# Fitting a nanobody to a YcfA-like protein

Let's begin with the surface our nanobody covers on a bacterial YcfA-like protein. A helix offers valine, methionine and tyrosine among charged and polar neighbors, while nearby strands and loops offer exposed backbone, a histidine and a lysine.

Here is the target: MSKWGKLITRICNLSKDLRFDELRKVLESCGYEMNAPRSGSSHYTFRKQGCAPITIPKHEPIKKVYVEMVRQIVESEAENDEDAE

And here is our starting nanobody: EVQLVESGGRLVRTGGSLRLSCAASGSISSFFEVGWFRQAPGKEREVVALIQIGPGYEWHADFVKGRFTISRDNAKNTVYLQMNSLKPEDTAVYYCAAETEYSPPYYWGQGTQVTVSS

Co-folded model of the target and the binder:
């Protein structure tokens, strides 16, 4: 299994050891662009045209709910690809 | 210093609907996110839905998919949870919680009891 496939699997399984940069890579692969936070903030906003922006705090360990948010995005993208056939 | 007060919990029948309210004593625009959590007796507290105040992102847990909707009214300083197609397993104390961008812990309300009878 590729490094990418292993990362997606860890997200779908809600692994407790996921890092902020790993979630960032997955969101970017889904077409989101990261924006820098305001000065003094650790909260990074990810934006994609046609989608609501999502903000993820860069605090490790990453709270489970943010992994769940990314998982829902990943699963939604996979479902849409299948339906597009 | 912000206080959160939940209201709207009551007894409803299976298939029924209910709207919970979470009123903030301060401005909700100062929060990064506000959400609904629930805890049934003997179970761990679990997140039900969240709304990120700045971007407006709304998130719902899979187990409430299509049945519950989080929303807000900035003018009333209030966050809502619309609960439809209620099931007995939705029986729990529902809590409102909020987090600021610069401060670590959630502020928690006192909870409101939702009971769904068969």
């Amino acid at each position: 299994m590729s490094k990418w496939g292993k990362l997606i699997t860890r997200i779908c399984n809600l692994s407790k050891d996921l890092r902020f940069d790993e979630l960032r890579k997955v969101l970017e692969s889904c077409g989101y662009e990261m924006n820098a936070p305001r000065s003094g903030s650790s909260h990074y906003t990810f934006r994609k045209q046609g989608c609501a922006p999502i903000t993820i705090p860069k605090h490790e360990p990453i709270k489970k709910v943010y992994v769940e948010m990314v998982r829902q995005i990943v699963e939604s993208e996979a479902e849409n690809d299948e339906d597009a056939e | 210093e912000v206080q959160l007060v939940e209201s709207g919990g009551r007894l409803v029948r299976t298939g029924g609907s209910l709207r919970l309210s979470c009123a903030a004593s301060g401005s909700i625009s100062s929060f990064f996110e506000v959400g609904w959590f629930r805890q049934a007796p003997g179970k761990e507290r679990e997140v039900v839905a969240l709304i990120q105040i700045g971007p407006g992102y709304e998130w719902h847990a899979d187990f409430v998919k299509g049945r519950f909707t989080i929303s807000r009214d900035n003018a009333k300083n209030t966050v809502y949870l619309q609960m439809n197609s209620l099931k007995p397993e939705d029986t729990a104390v529902y809590y409102c919680a909020a987090e600021t961008e610069y401060s670590p812990p959630y502020y928690w309300g006192q909870g409101t009891q939702v009971t769904v009878s068969s």

Nothing here is measured, and every structure and outcome is a model's prediction. Numbering runs sequentially along each chain, without an antibody scheme, and residues are the binder's unless I assign them to the target. Each step alters the incumbent, our best design so far, and changes carry forward only when they improve on it.

## Step 1: Y57F and E101D

Y57, in CDR2, rests against target P53, I54 and M69. E101, in CDR3, touches target H43 and hydrogen-bonds to target S41. We make them phenylalanine and aspartate.

The pair ranks lower. F57 loses target P53, and D101 only grazes target H43. Either loss could be responsible.

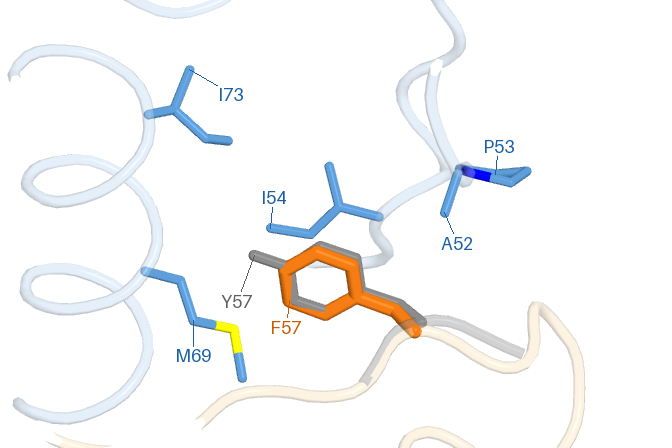
Y57F, with the old side chain gray, the new one orange, and target residues including P53, I54 and M69 blue. Throughout, dashed lines are the polar contacts of just the one model drawn; the text counts only contacts that most of the models share.

## Step 2: W59Y and E101Y

W59, in CDR2, lies across target V65, E68, M69 and Q72, hydrogen-bonding to the last. E101 still meets target S41 and H43. Both become tyrosine.

Predicted affinity increases, and we keep both changes. Y59 covers the same helix residues but bonds to target E68, while Y101 lies against target R38 and H43. L50 loses touch with target M69. The new hydrogen bond or the aromatic packing may supply the gain.

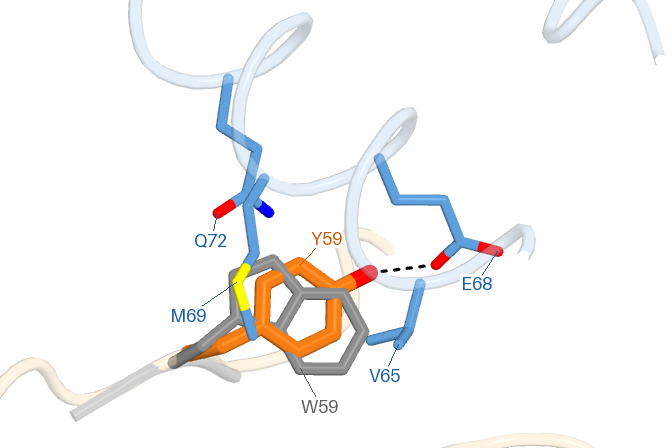
W59Y beside target V65, E68, M69 and Q72.

## Step 3: Y59W and Y101D

Now Y59, bonded to target E68, returns to tryptophan, and Y101, against target R38 and H43, becomes aspartate.

This comes out behind in the prediction. W59 bonds to target Q72 again, and D101 merely brushes target H43 and H59. With both tyrosines gone, we cannot tell which matters more.

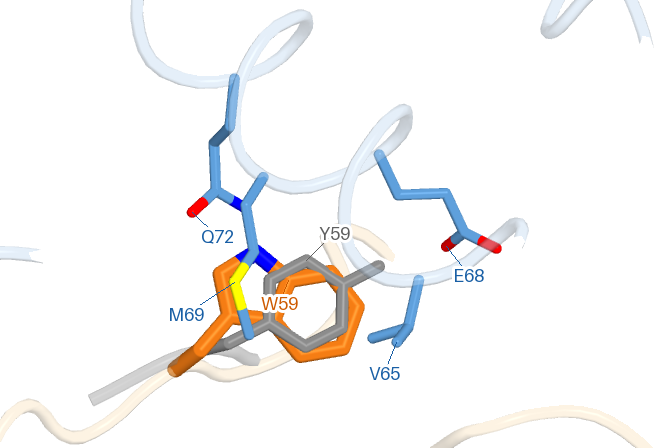
Y59W beside target V65, E68, M69 and Q72.

## Step 4: Q52E and Y106W

Q52, in CDR2, hydrogen-bonds to the backbone of target T55, and Y106, in CDR3, leans on target K63. We try glutamate and tryptophan.

The variant ranks far lower, and the model cannot place it reliably. Glutamate lacks glutamine's hydrogen-bond donor, a plausible cause, although the larger ring could also interfere.

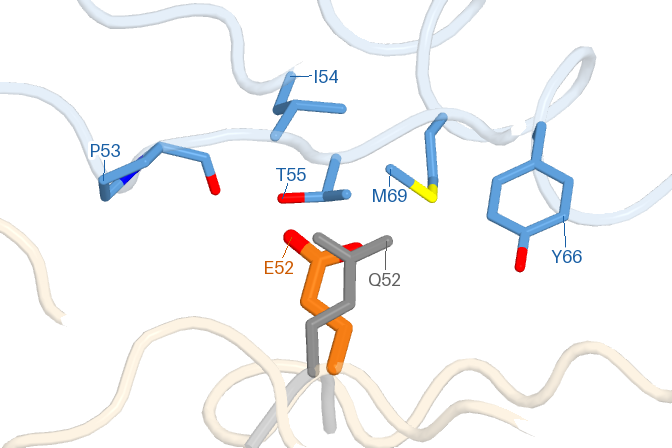
Q52E near target I54, T55 and M69.

## Step 5: Y102D

Y102, in CDR3, touches target G40 and S41 and bonds to the backbone of target S39. What happens with aspartate?

Predicted affinity is essentially unchanged, so tyrosine stays. D102 makes no lasting contact, which suggests that these loop interactions contribute little.

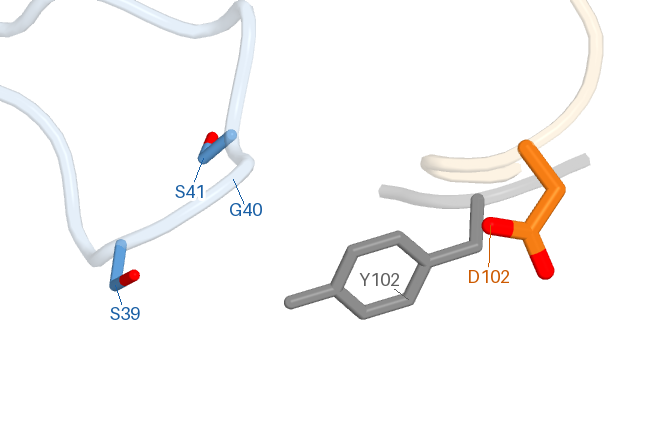
Y102D beside target S39, G40 and S41.

## Step 6: Y59K

We put lysine in place of Y59, which covers the helix and bonds to target E68.

This is expected to hurt greatly, and no dependable binding arrangement emerges. You might hope for a salt bridge to that glutamate, but a flexible, charged chain probably cannot replace a ring over target V65 and M69.

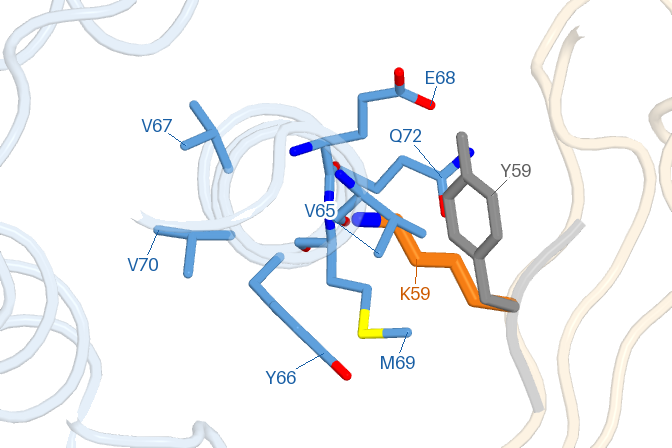
Y59K overlaid on the earlier pose, near target V65, E68, M69 and Q72.

## Step 7: E99W and Y101G

In CDR3, E99 forms a salt bridge with target K63, and Y101 contacts target R38 and H43. They become tryptophan and glycine.

Predicted affinity decreases. W99 touches target P57, H59, K63 and Y66, and the G101 backbone bonds to target H43, while E33 stops packing against target Y66. The new contacts apparently cannot repay the lost charge pair and packing.

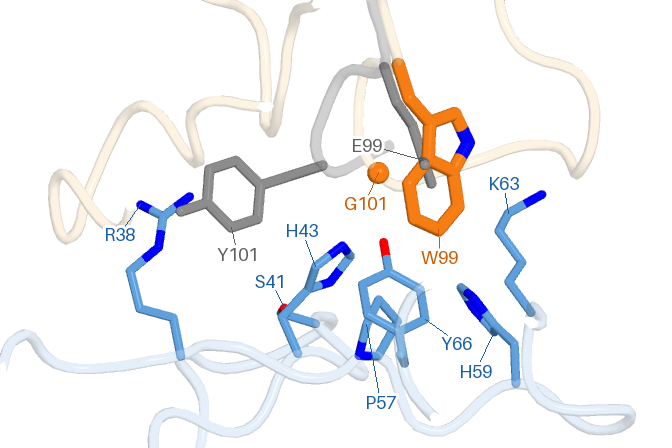
E99W and Y101G near target H43, P57, H59, K63 and Y66.

## Step 8: P55T

The binder's P55, in CDR2, sits against target P53. We substitute threonine.

The change is predicted to stabilize the complex and joins the incumbent. Our T55 keeps the contact and adds a hydrogen bond to the backbone of target P53. Proline has no donor to offer, so that bond likely explains the gain.

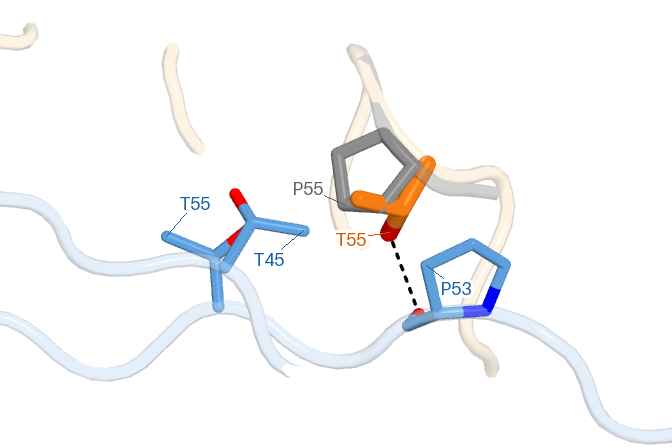
P55T beside target T45, P53 and T55.

## Step 9: Q52T and T55M

Our Q52 and T55 bond to the backbone of target T55 and P53, respectively. We make the first threonine and the second methionine.

The design falls far behind in the prediction, with its placement uncertain. Threonine may be too short at 52 and methionine has no hydroxyl, so both bonds may be lost.

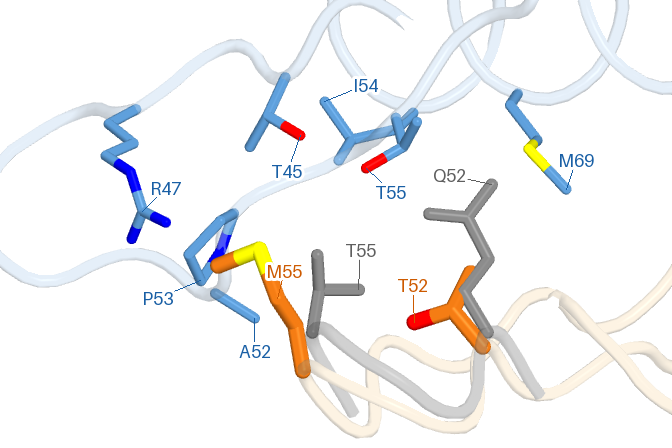
Q52T and T55M overlaid on the earlier pose, near target P53, I54 and T55.

## Step 10: G54R and P105D

Neither G54 in CDR2 nor P105 in CDR3 touches the target consistently. They become arginine and aspartate.

This pair ranks higher, and both carry forward. Yet D105 finds no regular partner, and R54 sits near target R38, another positive charge. The contacts do not explain the improvement.

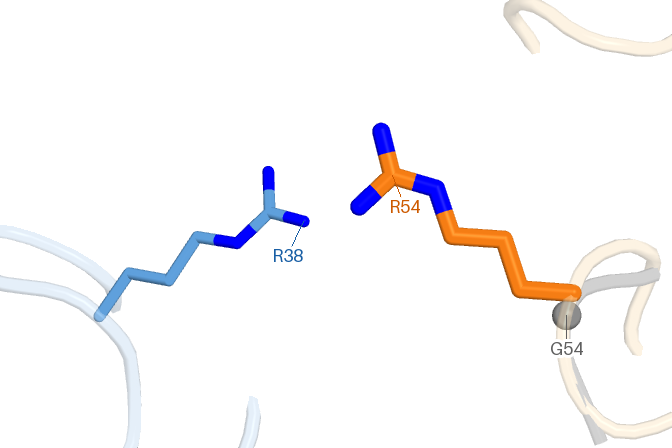
G54R near target R38.

## Step 11: Q52H

Here we change only Q52, the partner of the target T55 backbone, to histidine.

Predicted affinity decreases sharply. H52 touches target T55 and M69 without the hydrogen bond, and our T55 also loses its bond to target P53. Glutamine's reach and geometry seem to hold this part of CDR2 in register.

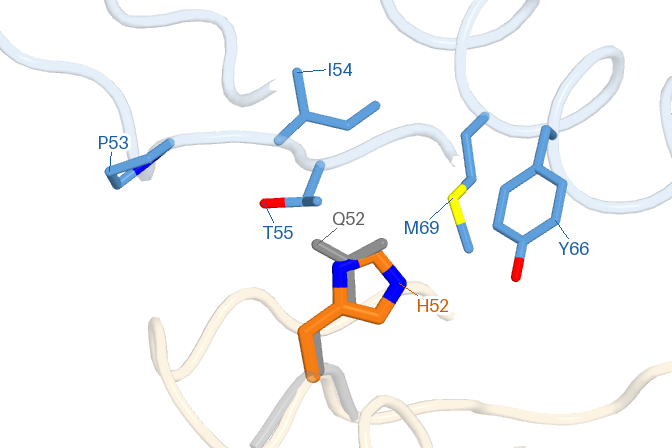
Q52H near target P53, T55 and M69.

## Step 12: L50D and Y101L

L50, in CDR2, contacts target V65, and Y101 now rests on target H43 alone. We try aspartate and leucine.

Together they are predicted to destabilize the complex severely, leaving no trustworthy structure. Burying a charge against valine is my main suspect, though the lost ring may contribute.

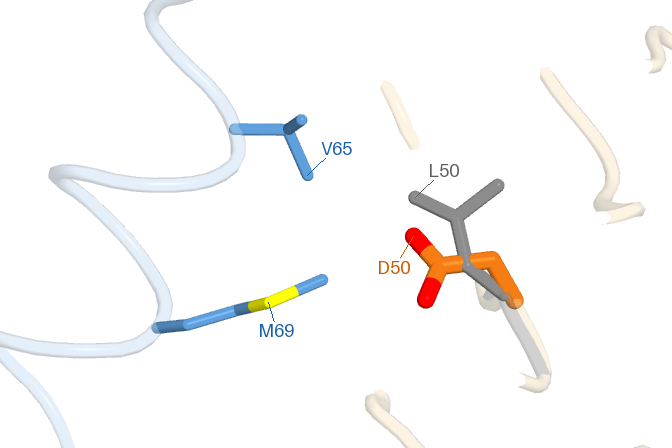
L50D overlaid on the earlier pose, beside target V65 and M69.

## Step 13: Y59S and P104E

Y59 spans the target helix, while the backbone of P104, in CDR3, bonds to target K63. In come serine and glutamate.

The result ranks much lower, and the model settles on no clear position. Serine is probably too small to cover the helix, and removing proline may also loosen CDR3.

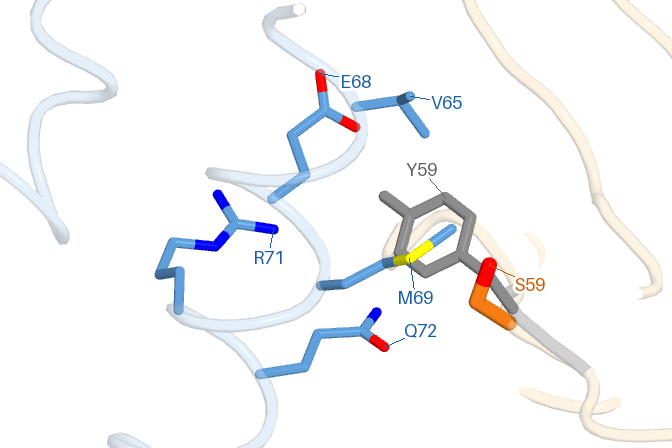
Y59S overlaid on the earlier pose, near target V65, E68, M69 and Q72.

## Step 14: Y57W and Y101L

Y57, against target P53, I54 and M69, grows to tryptophan. Y101, on target H43, becomes leucine.

We see a large decrease in predicted affinity. W57 gains target A52 and I73 but leaves target M69, and L101 only skims target R38 and H43. The bigger ring may fit poorly between strand and helix, but leucine could share the blame.

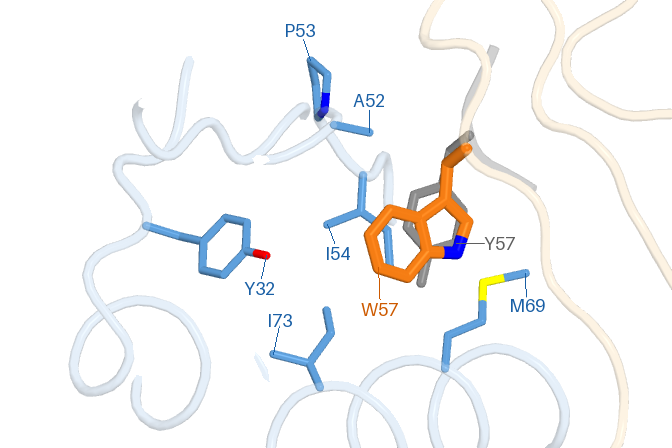
Y57W among target A52, P53, I54, M69 and I73.

## Step 15: E33Y and Y59D

E33, in CDR1, hydrogen-bonds to target Y66, as Y59 does to target E68. We swap in tyrosine and aspartate.

These changes are expected to hurt badly, and the binding geometry is unresolved. D59 would plausibly repel target E68 and uncover the helix, while Y33 might crowd target Y66.

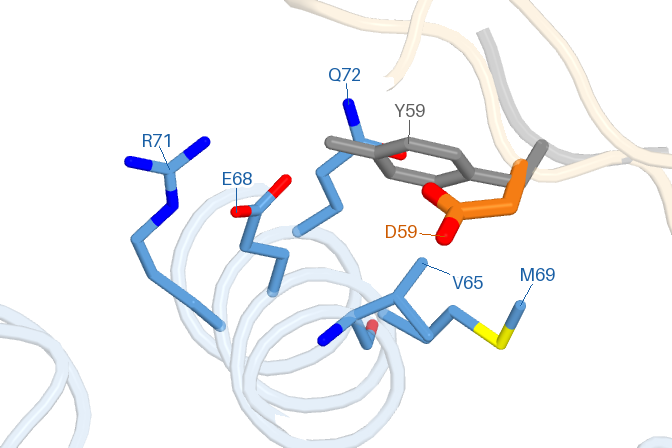
Y59D overlaid on the earlier pose, near target V65, E68, M69 and Q72.

## Step 16: Y101S

This time Y101, lying against target H43, changes alone, to serine.

It ranks lower. S101 scarcely reaches the histidine, and Y57 slips off target P53. This suggests that the ring at 101 supplies useful packing, consistent with the earlier replacements there.

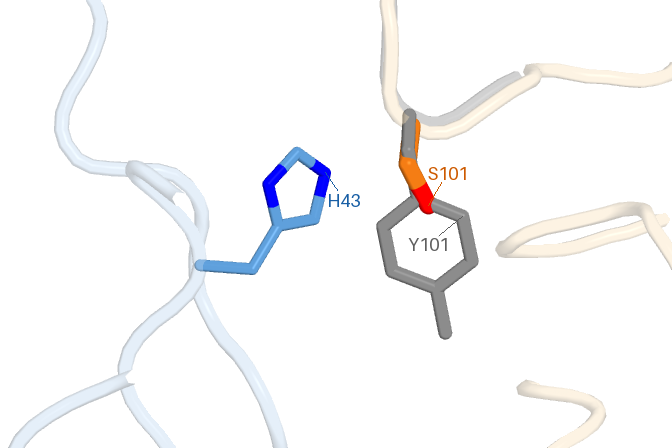
Y101S beside target H43.

## Step 17: L50Y and Y57S

L50 touches target V65, and Y57 touches target P53, I54 and M69. We enlarge the first to tyrosine and shrink the second to serine.

The prediction puts this far behind, without a reliable placement. Crowding at 50, a cavity at 57, or both could account for it.

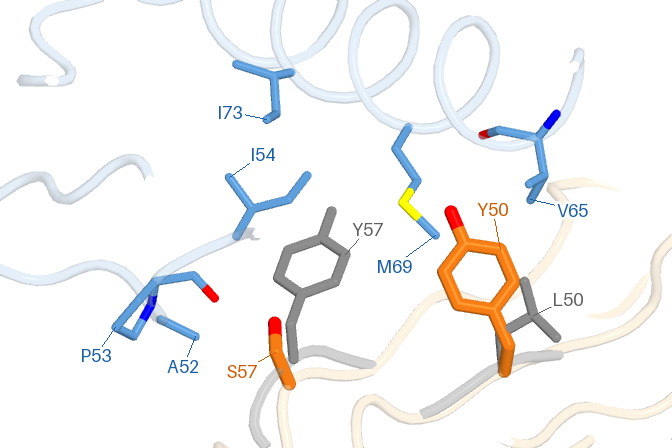
L50Y and Y57S overlaid on the earlier pose, near target P53, I54, V65 and M69.

## Step 18: Y59W and E99Y

Y59 bonds to target E68, while E99 pairs with target K63 and bonds to target Y66. They become tryptophan and tyrosine.

The combination is predicted to destabilize the complex. W59 bonds to target Q72, and Y99 lies against target K63 and Y66. D105 picks up a salt bridge to that lysine as P104 loses its bond, and Y57 shifts from target P53 to A52. The original polar network may simply fit better.

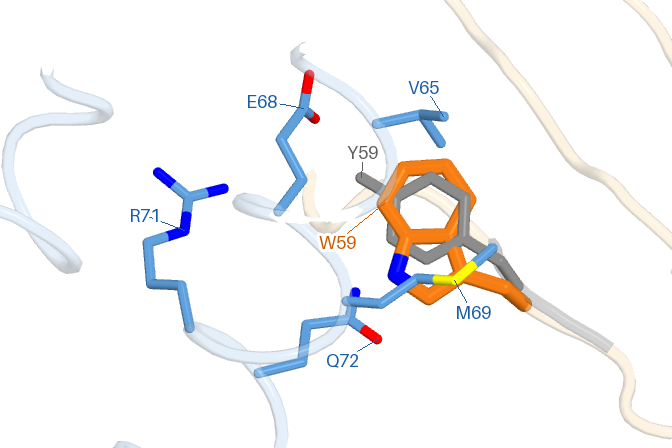
Y59W near target V65, E68, M69, R71 and Q72.

## Step 19: Q52I and Y57M

Q52 bonds to the target strand, and Y57 sits between strand and helix. We try isoleucine and methionine.

This ranks far lower, with no convincing bound structure. Isoleucine's side chain cannot hydrogen-bond and methionine lacks a flat ring, so either could be responsible.

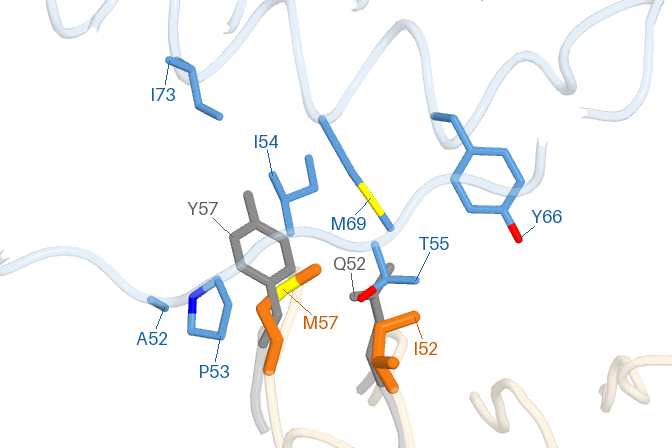
Q52I and Y57M near target P53, I54, T55 and M69.

## What this target wants

Our best design carries G54R, P55T, W59Y, E101Y and P105D. It ranks far higher than the start, with a confidently modelled interface.

Here is its sequence: EVQLVESGGRLVRTGGSLRLSCAASGSISSFFEVGWFRQAPGKEREVVALIQIRTGYEYHADFVKGRFTISRDNAKNTVYLQMNSLKPEDTAVYYCAAETYYSPDYYWGQGTQVTVSS

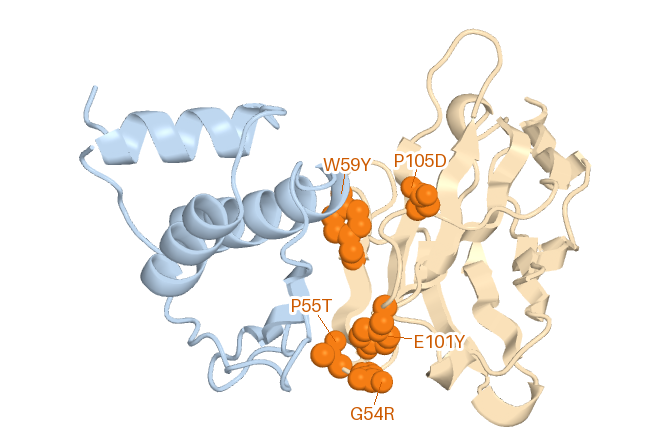
The final complex, with the target pale blue, the binder pale orange, and side chains that differ from the start as orange spheres.

Along the target strand, the predictions favor side chains that hydrogen-bond to backbone: glutamine at binder position 52 and threonine at 55. Toward the helix, they favor leucine at 50 and tyrosines at 57 and 59, covering target V65 and M69 and reaching target E68. They also favor a ring at 101 against target H43, and glutamates at 33 and 99 facing target Y66 and K63.

Single changes support the preferences at 52, 55, 59 and 101, while the others rest on pairs. Position 102 looks tolerant, and the joint benefit of R54 and D105 remains unexplained.

The predictions argue against replacing Q52, putting charged or small residues over the helix's hydrophobic patch, and trading a well-placed polar bond for extra bulk.